# Antibody recognition of a PqqD family protein

Burying a charged side chain is costly unless a partner replaces the water it loses. This site on a PqqD family protein from Planctomycetota posed that problem, with lysine, arginine and glutamate on helices beside partly hydrophobic strands.

Target sequence: MLELNYRVTPDPDVVITELEGKEAVLLHLGTKMYFTLNETGLRIWQMLSSGLTAGEISEIIQNEFDVLPEKARESVLKLIHELIREKLVKVVDG

Starting antibody Fv: VH: QVQLKESGPGLVAPSQSLSITCTVSGFSLTDNDVHWVRQPPGKGLEWLGIIYYNGNTLYDSALMSRLSISKDNSKSQVFLKMNSLQSTDTAMYYCASADFDTSFAMDYWGQGTLVTVSA VL: DVLMTQTPLSLPVSLGDQASISCRSSQILEDDDGDTYLEWYLQKPGQSPKLLIYKVSNRFSGVPDRFSGSGSGTDFTLKISGVEAEDLGVYYCFQHGYGQYTFGGGTQLEIK

Computed backbone of the complex, before any changes:
């Protein structure tokens, strides 16, 4: 519940390159790590970059990818935690 | 029983490409991450990259132009590809599993496969 | 970059001795939740590495309790009480969870 109200923002040291609008490459200039996002991951990244909460993103992902609400929430939260772990995003107000 | 096994080409010429297959059993690639690690003969361990359960990947940027990791969940296989091989790429190559139960530590390792880059 | 320095490089012991291996990081290893993702691996001669300790002090399944990990911040220690012949090999520390993934240089535990 509390995690669905999270907002995260791209780390200012991350440079993104989109590949034909389906996948993306993230380069973190500080950690010198190269991260690839699949199609679903890129869509989630675009929405978190626009300031949407995890809950809002989950609702959109349900519709765009035609998945169950529980699966959408799980996928969104797991990806956000993965991005935090790899220093690709920062928690807003934390 | 968790098992991982690497299968690679053995001997490769300089400037060619390396392809290694990690075949796993006893766990699902949709629930586990897989790391790649190498060890040059007589030297220490070097982390190469990871493919996450969801198919995302992470690499050291120094390797990004030459290295890719992919997988086929239905075949229980993870693939390492490295281009433009040099003699310094001679090493034992390992794959290793990770999940939440050990806080994403590399809990099970394959036996490794030796790749020698020589004319 | 997060660098991991292990000491000593080589540690000769008699069977039954206590062994102590040090791992120092170039930066504090504590994530936003207060966790430290610091691990120890053993590579016996001719074998692949095996996980011993994760998250500083947690023994992996099947690892004897003579192995213990400790430390915080930048300084971490693996101790082996009563070294046995099966403990001989190279020990590596490893860190992750800070945007990088880094092994230490290794410590060879050998019979004197």
């Amino acid at each position: 519940m509390l995690e669905l109200n999270y907002r995260v923002t791209p780390d200012p040291d991350v440079v993104i390159t989109e590949l034909e609008g389906k996948e993306a490459v993230l380069l973190h200039l500080g950690t010198k790590m190269y991260f690839t996002l699949n199609e679903t991951g890129l869509r989630i990244w675009q929405m978190l970059s626009s300031g949407l909460t995890a809950g809002e993103i989950s609702e959109i992902i349900q519709n765009e990818f035609d998945v169950l609400p529980e699966k959408a929430r799980e996928s969104v939260l797991k990806l956000i935690h993965e991005l935090i772990r790899e220093k690709l995003v920062k928690v807003v107000d934390g | 029983q968790v098992q991982l096994k690497e299968s690679g080409p053995g001997l490769v010429a300089p400037s060619q490409s390396l392809s290694i297959t990690c075949t796993v059993s006893g766990f699902s690639l949709t629930d586990n991450d897989v790391h790649w690690v190498r060890q040059p003969p007589g030297k220490g361990l070097e982390w190469l990259g990871i493919i996450y359960y969801n198919g995302n990947t992470l690499y050291d940027s120094a390797l990004m132009s030459r290295l890719s990791i992919s997988k086929d969940n239905s075949k229980s296989q993870v693939f390492l590809k490295m281009n433009s091989l040099q003699s310094t790429d001679t090493a034992m190559y390992y794959c290793a599993s990770a999940d939440f139960d050990t806080s994403f530590a590399m809990d099970y390792w394959g036996q490794g496969t030796l790749v020698t880059v020589s004319a | 970059d997060v660098l991991m320095t292990q000491t000593p490089l080589s540690l000769p012991v008699s069977l039954g001795d206590q062994a102590s291996i040090s791992c120092r990081s170039s930066q504090i290893l504590e994530d936003d939740d207060g966790d430290t993702y610091l691990e120890w691996y053993l590579q016996k001669p001719g074998q692949s590495p095996k996980l011993l300790i994760y998250k500083v002090s947690n023994r992996f399944s099947g690892v004897p309790d003579r192995f213990s990990g400790s430390g915080s911040g930048t300084d971490f220690t693996l101790k082996i009480s009563g070294v046995e012949a099966e403990d001989l090999g190279v020990y590596y520390c490893f860190q992750h969870g800070y945007g990088q993934y880094t092994f230490g240089g290794g410590t060879q535990l050998e019979i004197k």

All structures were modelled, and every statement about binding is a prediction from a computed interface score, not a measurement. Each trial was compared with the parent, the best design up to then. Numbering is sequential along each chain, and residues not assigned to the heavy or light chain are the target's.

## CDR-H2 and the strand edge

Trial 1 combined heavy-chain p.Tyr52Phe and p.Leu58Lys with light-chain p.Tyr98Phe. Heavy-chain Tyr52 had packed against Phe35 and Glu82 and hydrogen-bonded to Glu86, heavy-chain Leu58 had contacted Met33, Phe35 and Glu86, and light-chain Tyr98 had only grazed the target. Predicted binding was greatly reduced. No reliable pose emerged, perhaps because a charge entered a hydrophobic patch.

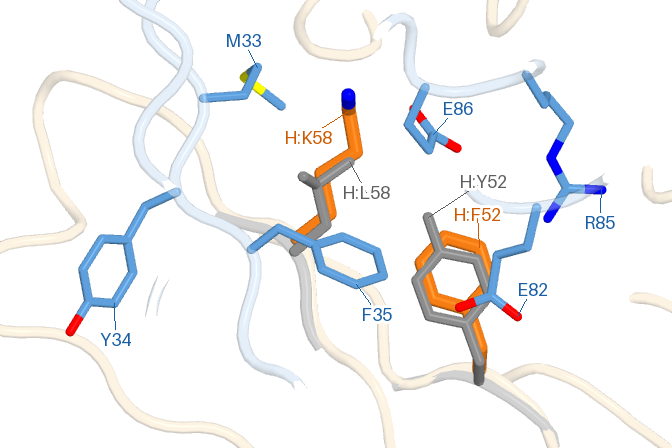
Heavy-chain p.Tyr52Phe and p.Leu58Lys overlaid on the parent's pose, with old side chains gray, new ones orange and target residues, including Phe35 and Glu86, blue. Throughout, dashed lines are the polar contacts of just the one model drawn; the discussion ignores those that don't recur across predictions.

In trial 2, heavy-chain p.Tyr53Phe and p.Phe104Tyr altered rings resting on Lys78 and Arg85, respectively. The variant was superior by the score and became the parent. Both rings kept their partners, leaving the gain unexplained.

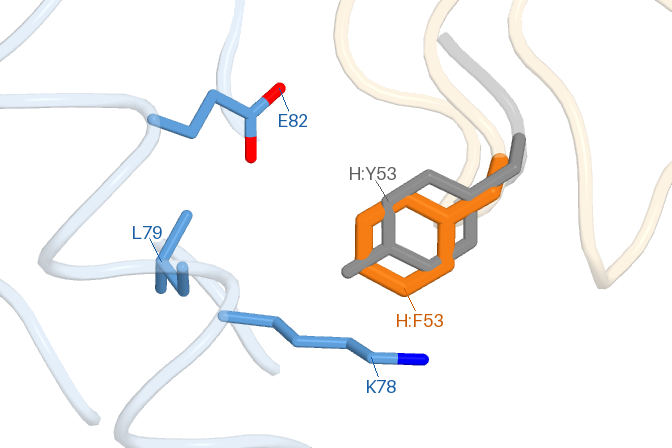
Heavy-chain p.Tyr53Phe beside Lys78, Leu79 and Glu82.

Trial 3 made heavy-chain p.Asn56Ser and p.Thr57Ile. The asparagine had packed along Phe35 to Leu37 and bonded to the Asn38 backbone; the threonine had bonded to Thr36 through backbone and side chain. This was a far poorer predicted binder. Its placement was uncertain, possibly because serine was too short to replace asparagine.

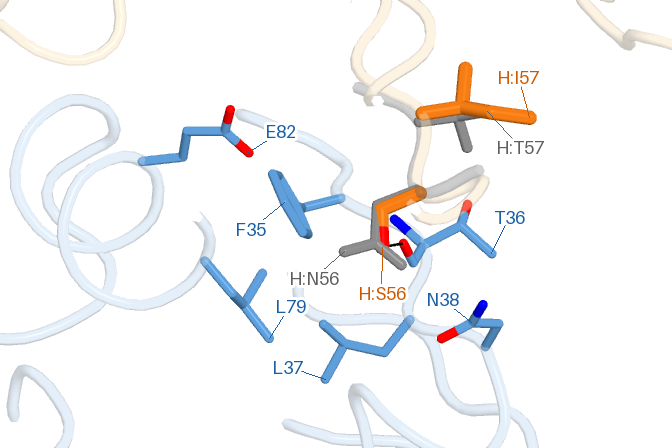
Heavy-chain p.Asn56Ser and p.Thr57Ile near Phe35, Thr36 and Asn38.

Trial 4 paired heavy-chain p.Asn54Gly, at a residue bonded to Asn38 and Glu82, with light-chain p.Gly97Thr, whose original backbone had bonded to Lys87. The pair was expected to reduce affinity. Both replacements made only faint contact, and new bonds elsewhere apparently did not compensate.

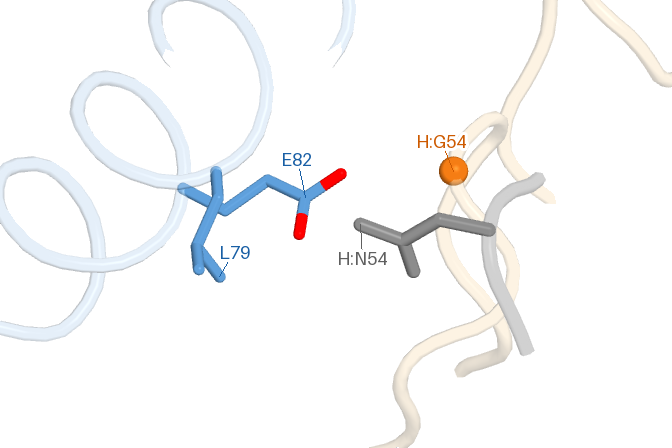
Heavy-chain p.Asn54Gly near Leu79 and Glu82.

## The loops around Arg85 and Glu82

Heavy-chain p.Thr102Ser and p.Ser103Gly and light-chain p.His96Gln, in trial 5, replaced residues without persistent target contacts. The result was far inferior by the score. The glutamine bonded to Arg85, but heavy-chain Asp33 lost its salt bridge there and heavy-chain Asn54 released Glu82, suggesting an unfavorable rearrangement.

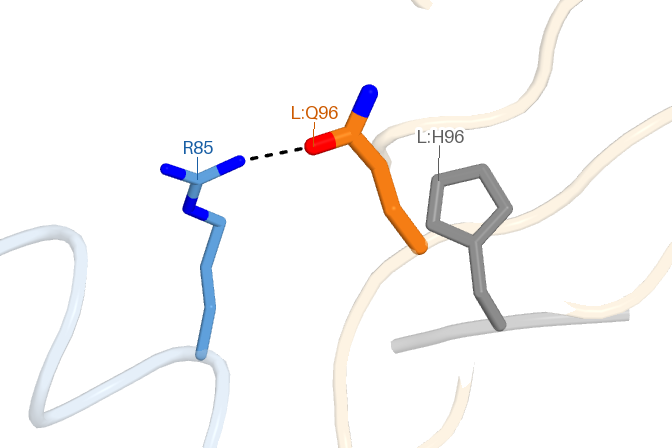
Light-chain p.His96Gln beside Arg85.

Trial 6 introduced heavy-chain p.Tyr104Lys, at the ring against Arg85, and light-chain p.Gly99Asp, at a glycine skimming Glu86 and its neighbors. Predicted binding fell sharply. The pose was unreliable; lysine near Arg85 and aspartate near Glu86 could each have been repelled.

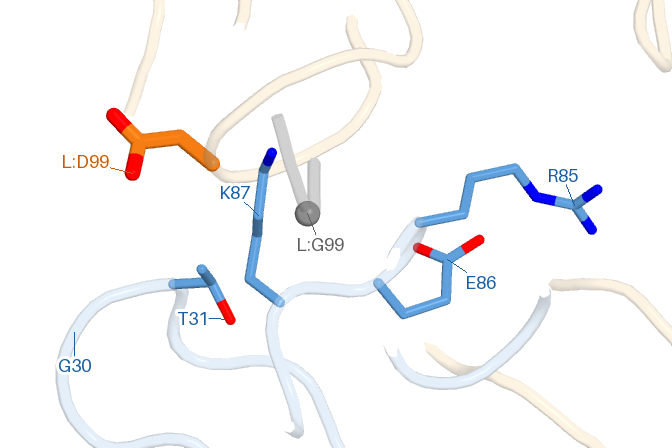
Light-chain p.Gly99Asp overlaid on the parent's pose near Arg85, Glu86 and Lys87.

Trial 7 regrouped heavy-chain p.Asn54Gly, p.Thr57Ile and p.Ser103Gly, at the partner of Asn38 and Glu82, the partner of Thr36, and a serine without steady contact. Together they were expected to enhance affinity, and all were carried forward. Backbone bonds to Asn38 and Thr36 survived. Heavy-chain Thr30 and Asp31 reached Lys71, the latter through a salt bridge, perhaps outweighing lost bonds to Arg85 and Glu86. Each change had earlier appeared in a losing variant, so context evidently mattered.

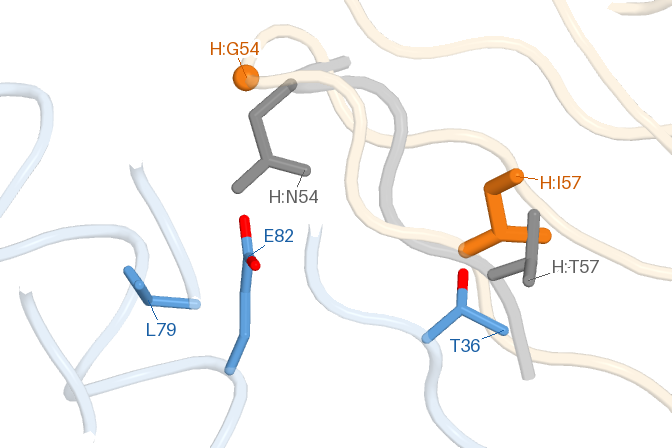
Heavy-chain p.Thr57Ile and p.Asn54Gly with Thr36, Leu79 and Glu82.

In trial 8, heavy-chain p.Phe100Tyr altered a ring lying against Lys78 and His81, while light-chain p.His96Arg replaced a residue now bonded to Arg85. The variant was a much poorer predicted binder. The tyrosine made no lasting contact, and the new arginine sat near Arg85, where repulsion was likely.

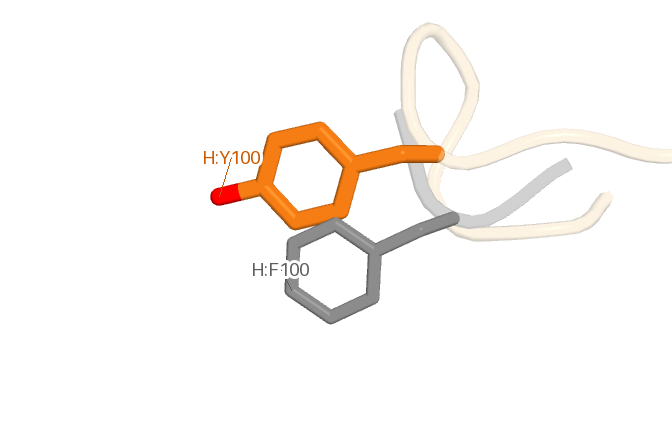
Heavy-chain p.Phe100Tyr, with the parent overlaid on the new pose and no target residue near enough to draw.

Trial 9 joined heavy-chain p.Phe100Tyr to the reversions p.Phe53Tyr and p.Gly54Asn. The old residues had touched Lys78 and His81, Ser75 and Lys78, and Asn38, respectively. The combination proved inferior by the score. The asparagine regained Glu82, but contacts with Ser75 and Lys71 disappeared and heavy-chain Tyr100 was disengaged, plausibly a net loss.

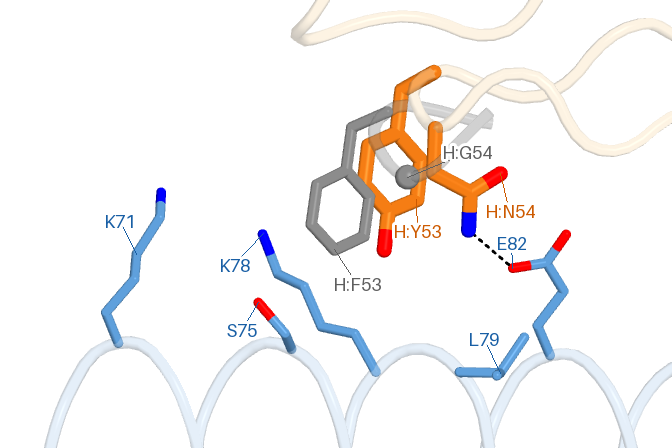
Heavy-chain p.Phe53Tyr and p.Gly54Asn near Lys71, Ser75, Lys78 and Glu82.

## Between the strands and the helices

Trial 10 comprised heavy-chain p.Tyr52Pro, p.Asn56Tyr and p.Tyr104Ser. The tyrosines had covered Phe35, Glu82 and Arg85, and the asparagine had met Phe35, Leu37 and Asn38. Predicted binding was severely reduced. No dependable pose remained; proline may have distorted CDR-H2 while tyrosine crowded the strand.

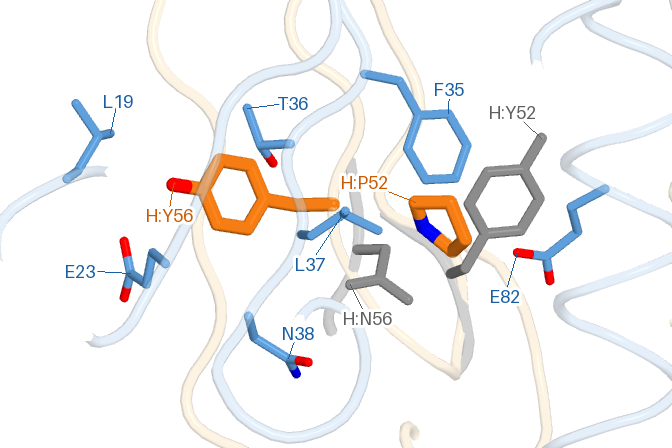
Heavy-chain p.Asn56Tyr and p.Tyr52Pro overlaid on the parent's pose near Phe35, Leu37 and Glu82.

Trial 11 tested heavy-chain p.Leu58Val and p.Tyr59Trp with light-chain p.Tyr98Trp. The leucine had contacted Met33, Phe35 and Glu86, the heavy-chain tyrosine Tyr34 and Thr36, and the light-chain tyrosine Lys87. Predicted binding was essentially unchanged, and the parent stayed. The similar replacements preserved those contacts, while new bonds to Glu82 and Glu86 may have offset losing Lys71.

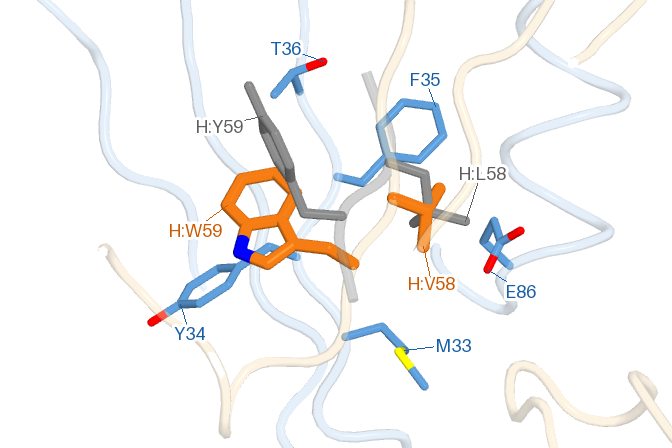
Heavy-chain p.Leu58Val and p.Tyr59Trp along Met33 to Thr36.

In trial 12, heavy-chain p.Asp31Ser replaced the salt-bridge partner of Lys71, which also lay near Glu74, and heavy-chain p.Tyr104Leu replaced the ring on Arg85. A poorer predicted binder resulted. Leucine still packed against Arg85, but serine lacked steady contact and light-chain bonds to His81 and Arg85 vanished. Any of these losses could have contributed.

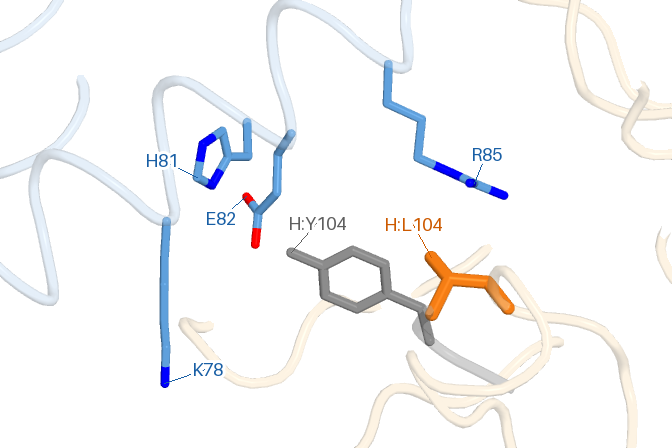
Heavy-chain p.Tyr104Leu near His81, Glu82 and Arg85.

Trial 13 made heavy-chain p.Tyr52Phe, at the ring against Phe35 and Glu82, and p.Gly54Phe, at the glycine bonded to Asn38. These were expected to reduce affinity greatly. The first ring kept its packing, and the second reached Thr40, Gly41, Ile44, Ser75 and Leu79. Its bulk may have shifted the antibody, since contacts with Thr36 and Arg85 were lost elsewhere.

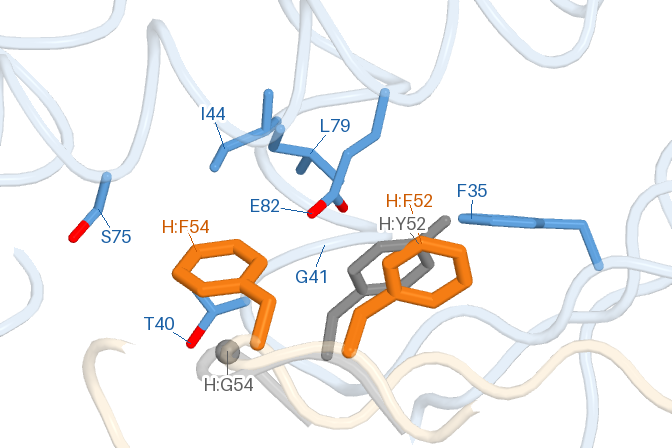
Heavy-chain p.Gly54Phe and p.Tyr52Phe among Phe35, Gly41, Ile44 and Leu79.

Heavy-chain p.Ile57Thr, p.Leu58His and p.Tyr104Trp formed trial 14. The old residues had respectively bonded to Thr36, packed against Met33, Phe35 and Glu86, and rested on Arg85. By the score, the variant was far inferior. Threonine restored a side-chain bond and tryptophan retained Arg85. Histidine bonded to the Tyr34 backbone but left Phe35 and Glu86, a probable cost alongside the loss of Lys71.

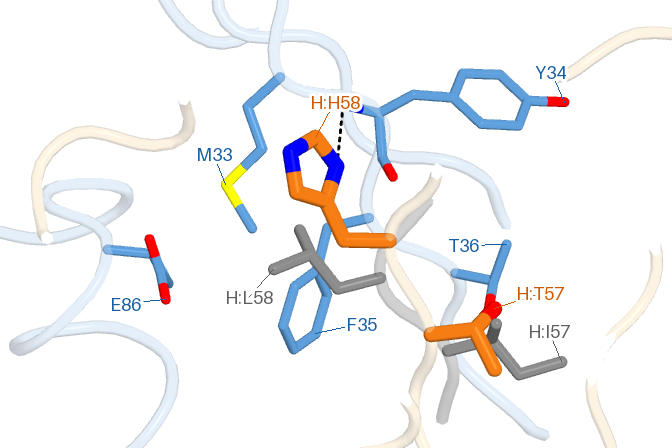
Heavy-chain p.Leu58His and p.Ile57Thr beside Met33 to Thr36 and Glu86.

Trial 15 combined heavy-chain p.Tyr52Arg and p.Gly54Asp with light-chain p.Gly99Asn. The tyrosine had met Phe35 and Glu82, the heavy-chain glycine had bonded to Asn38, and the light-chain glycine had brushed Thr31, Met33 and Glu86. Predicted binding dropped steeply. The antibody could not be placed reliably, perhaps reflecting buried charges or aspartate's proximity to Glu82.

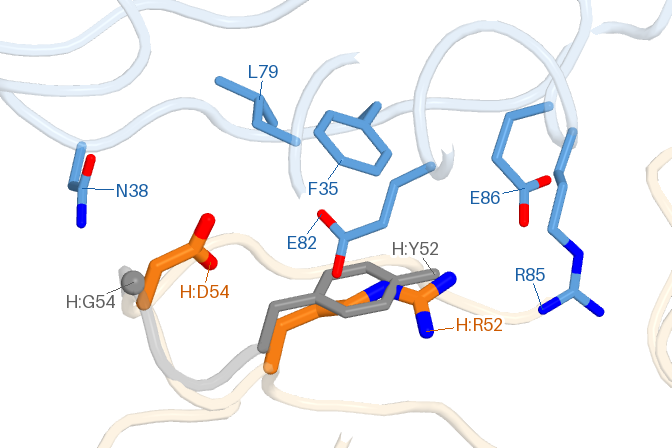
Heavy-chain p.Tyr52Arg and p.Gly54Asp near Phe35, Asn38 and Glu82.

## The light chain and CDR-H3

Trial 16 made light-chain p.Thr36Ile, at a residue without steady contact, and p.Gly97Ser, at one grazing Arg85 and Glu86. This better predicted binder became the parent. Neither replacement engaged the target appreciably, but heavy-chain Tyr52 gained a bond to Arg85, suggesting an indirect effect.

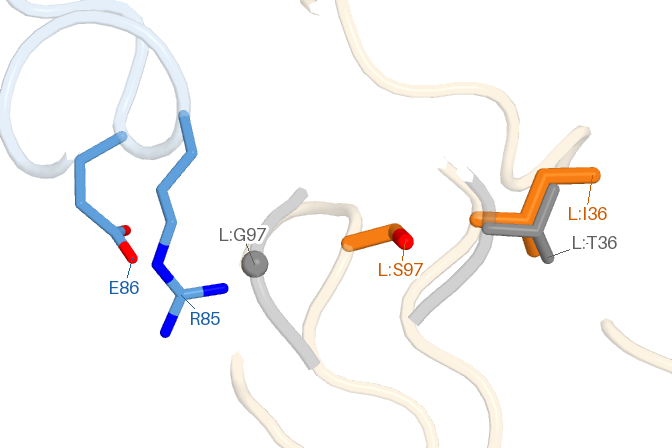
Light-chain p.Gly97Ser and p.Thr36Ile, with Arg85 and Glu86.

Trial 17 brought together heavy-chain p.Asp33Gly and p.Phe100Tyr and light-chain p.Asp32Ser. The heavy-chain aspartate now lay near Glu82, the phenylalanine touched Met1, Lys78 and His81, and the light-chain aspartate skimmed Ile84 and Lys87. Predicted binding improved, and all were kept. The new tyrosine, disengaged in earlier trials, packed against Lys78 and bonded to His81. Heavy-chain Tyr104 moved from Arg85 to bond with Glu82, and the heavy-chain Gly103 backbone engaged Arg85. Relief of repulsion at Glu82 plausibly helped, though no change was isolated.

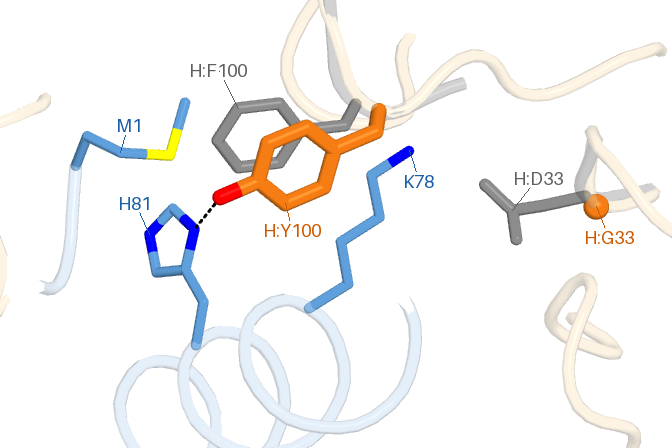
Heavy-chain p.Phe100Tyr and p.Asp33Gly, with Met1, Lys78 and His81.

In trial 18, heavy-chain p.Gly55Ser and p.Gly103Glu accompanied light-chain p.Tyr98Glu. The glycines had respectively brushed Asn38 and bonded to Arg85, and the tyrosine had packed against Lys87. The variant was far inferior by the score. Heavy-chain Glu103 gained a salt bridge to Arg85 and a bond to His81, but apparently displaced their existing partners, while light-chain Glu98 hardly reached Lys87.

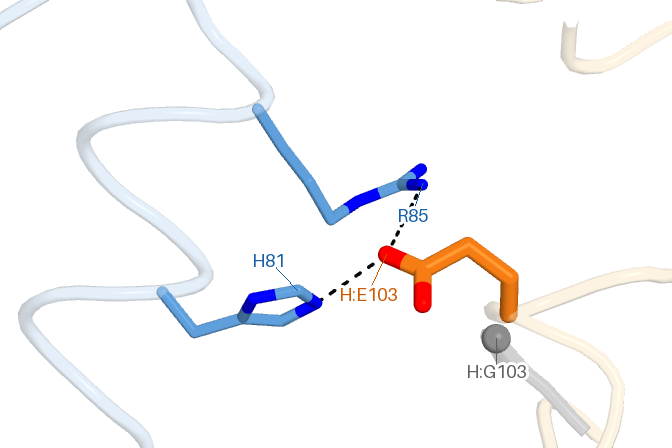
Heavy-chain p.Gly103Glu beside His81 and Arg85.

## What the predictions favored

The trial 17 design was the best overall, a far better predicted binder than the start, with a confidently modelled interface.

Final sequence: VH: QVQLKESGPGLVAPSQSLSITCTVSGFSLTDNGVHWVRQPPGKGLEWLGIIYFGGNILYDSALMSRLSISKDNSKSQVFLKMNSLQSTDTAMYYCASADYDTGYAMDYWGQGTLVTVSA VL: DVLMTQTPLSLPVSLGDQASISCRSSQILEDSDGDIYLEWYLQKPGQSPKLLIYKVSNRFSGVPDRFSGSGSGTDFTLKISGVEAEDLGVYYCFQHSYGQYTFGGGTQLEIK

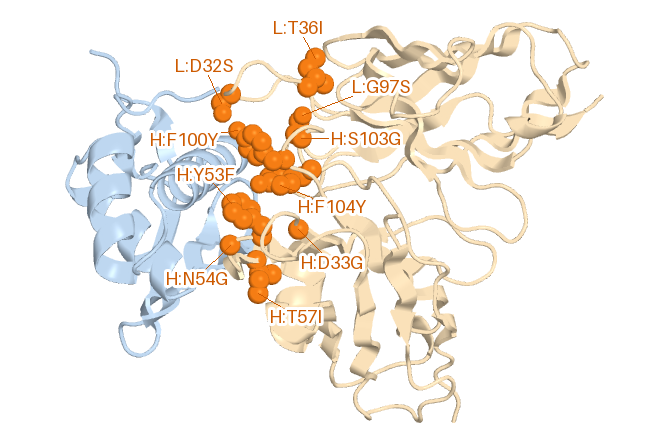
The final complex, with the target pale blue, the antibody pale orange and side chains differing from the start as orange spheres.

The predictions favored heavy-chain CDR-H2 backbone bonds to Tyr34, Thr36 and Asn38, with glycine at 54, asparagine at 56 and an aliphatic residue at 58 over Met33 and Phe35. Along the helices, they favored heavy-chain aromatics at 52, 53, 100 and 104, with hydroxyls serving His81 and Glu82, and glycine at 33 and 103. Light-chain His96 and Tyr101 bonded to Arg85 and Glu86, and light-chain Tyr98 packed against Lys87. Salt bridges suited the rim, where heavy-chain Asp31 met Lys71 and light-chain Asp31 met Lys87.

They disfavored variants that put like charges near Arg85, Glu82 or Glu86, a polar residue at heavy-chain 58, bulk at heavy-chain 54, or new contacts in place of an established network. Because changes always came in groups, these preferences remained inferences.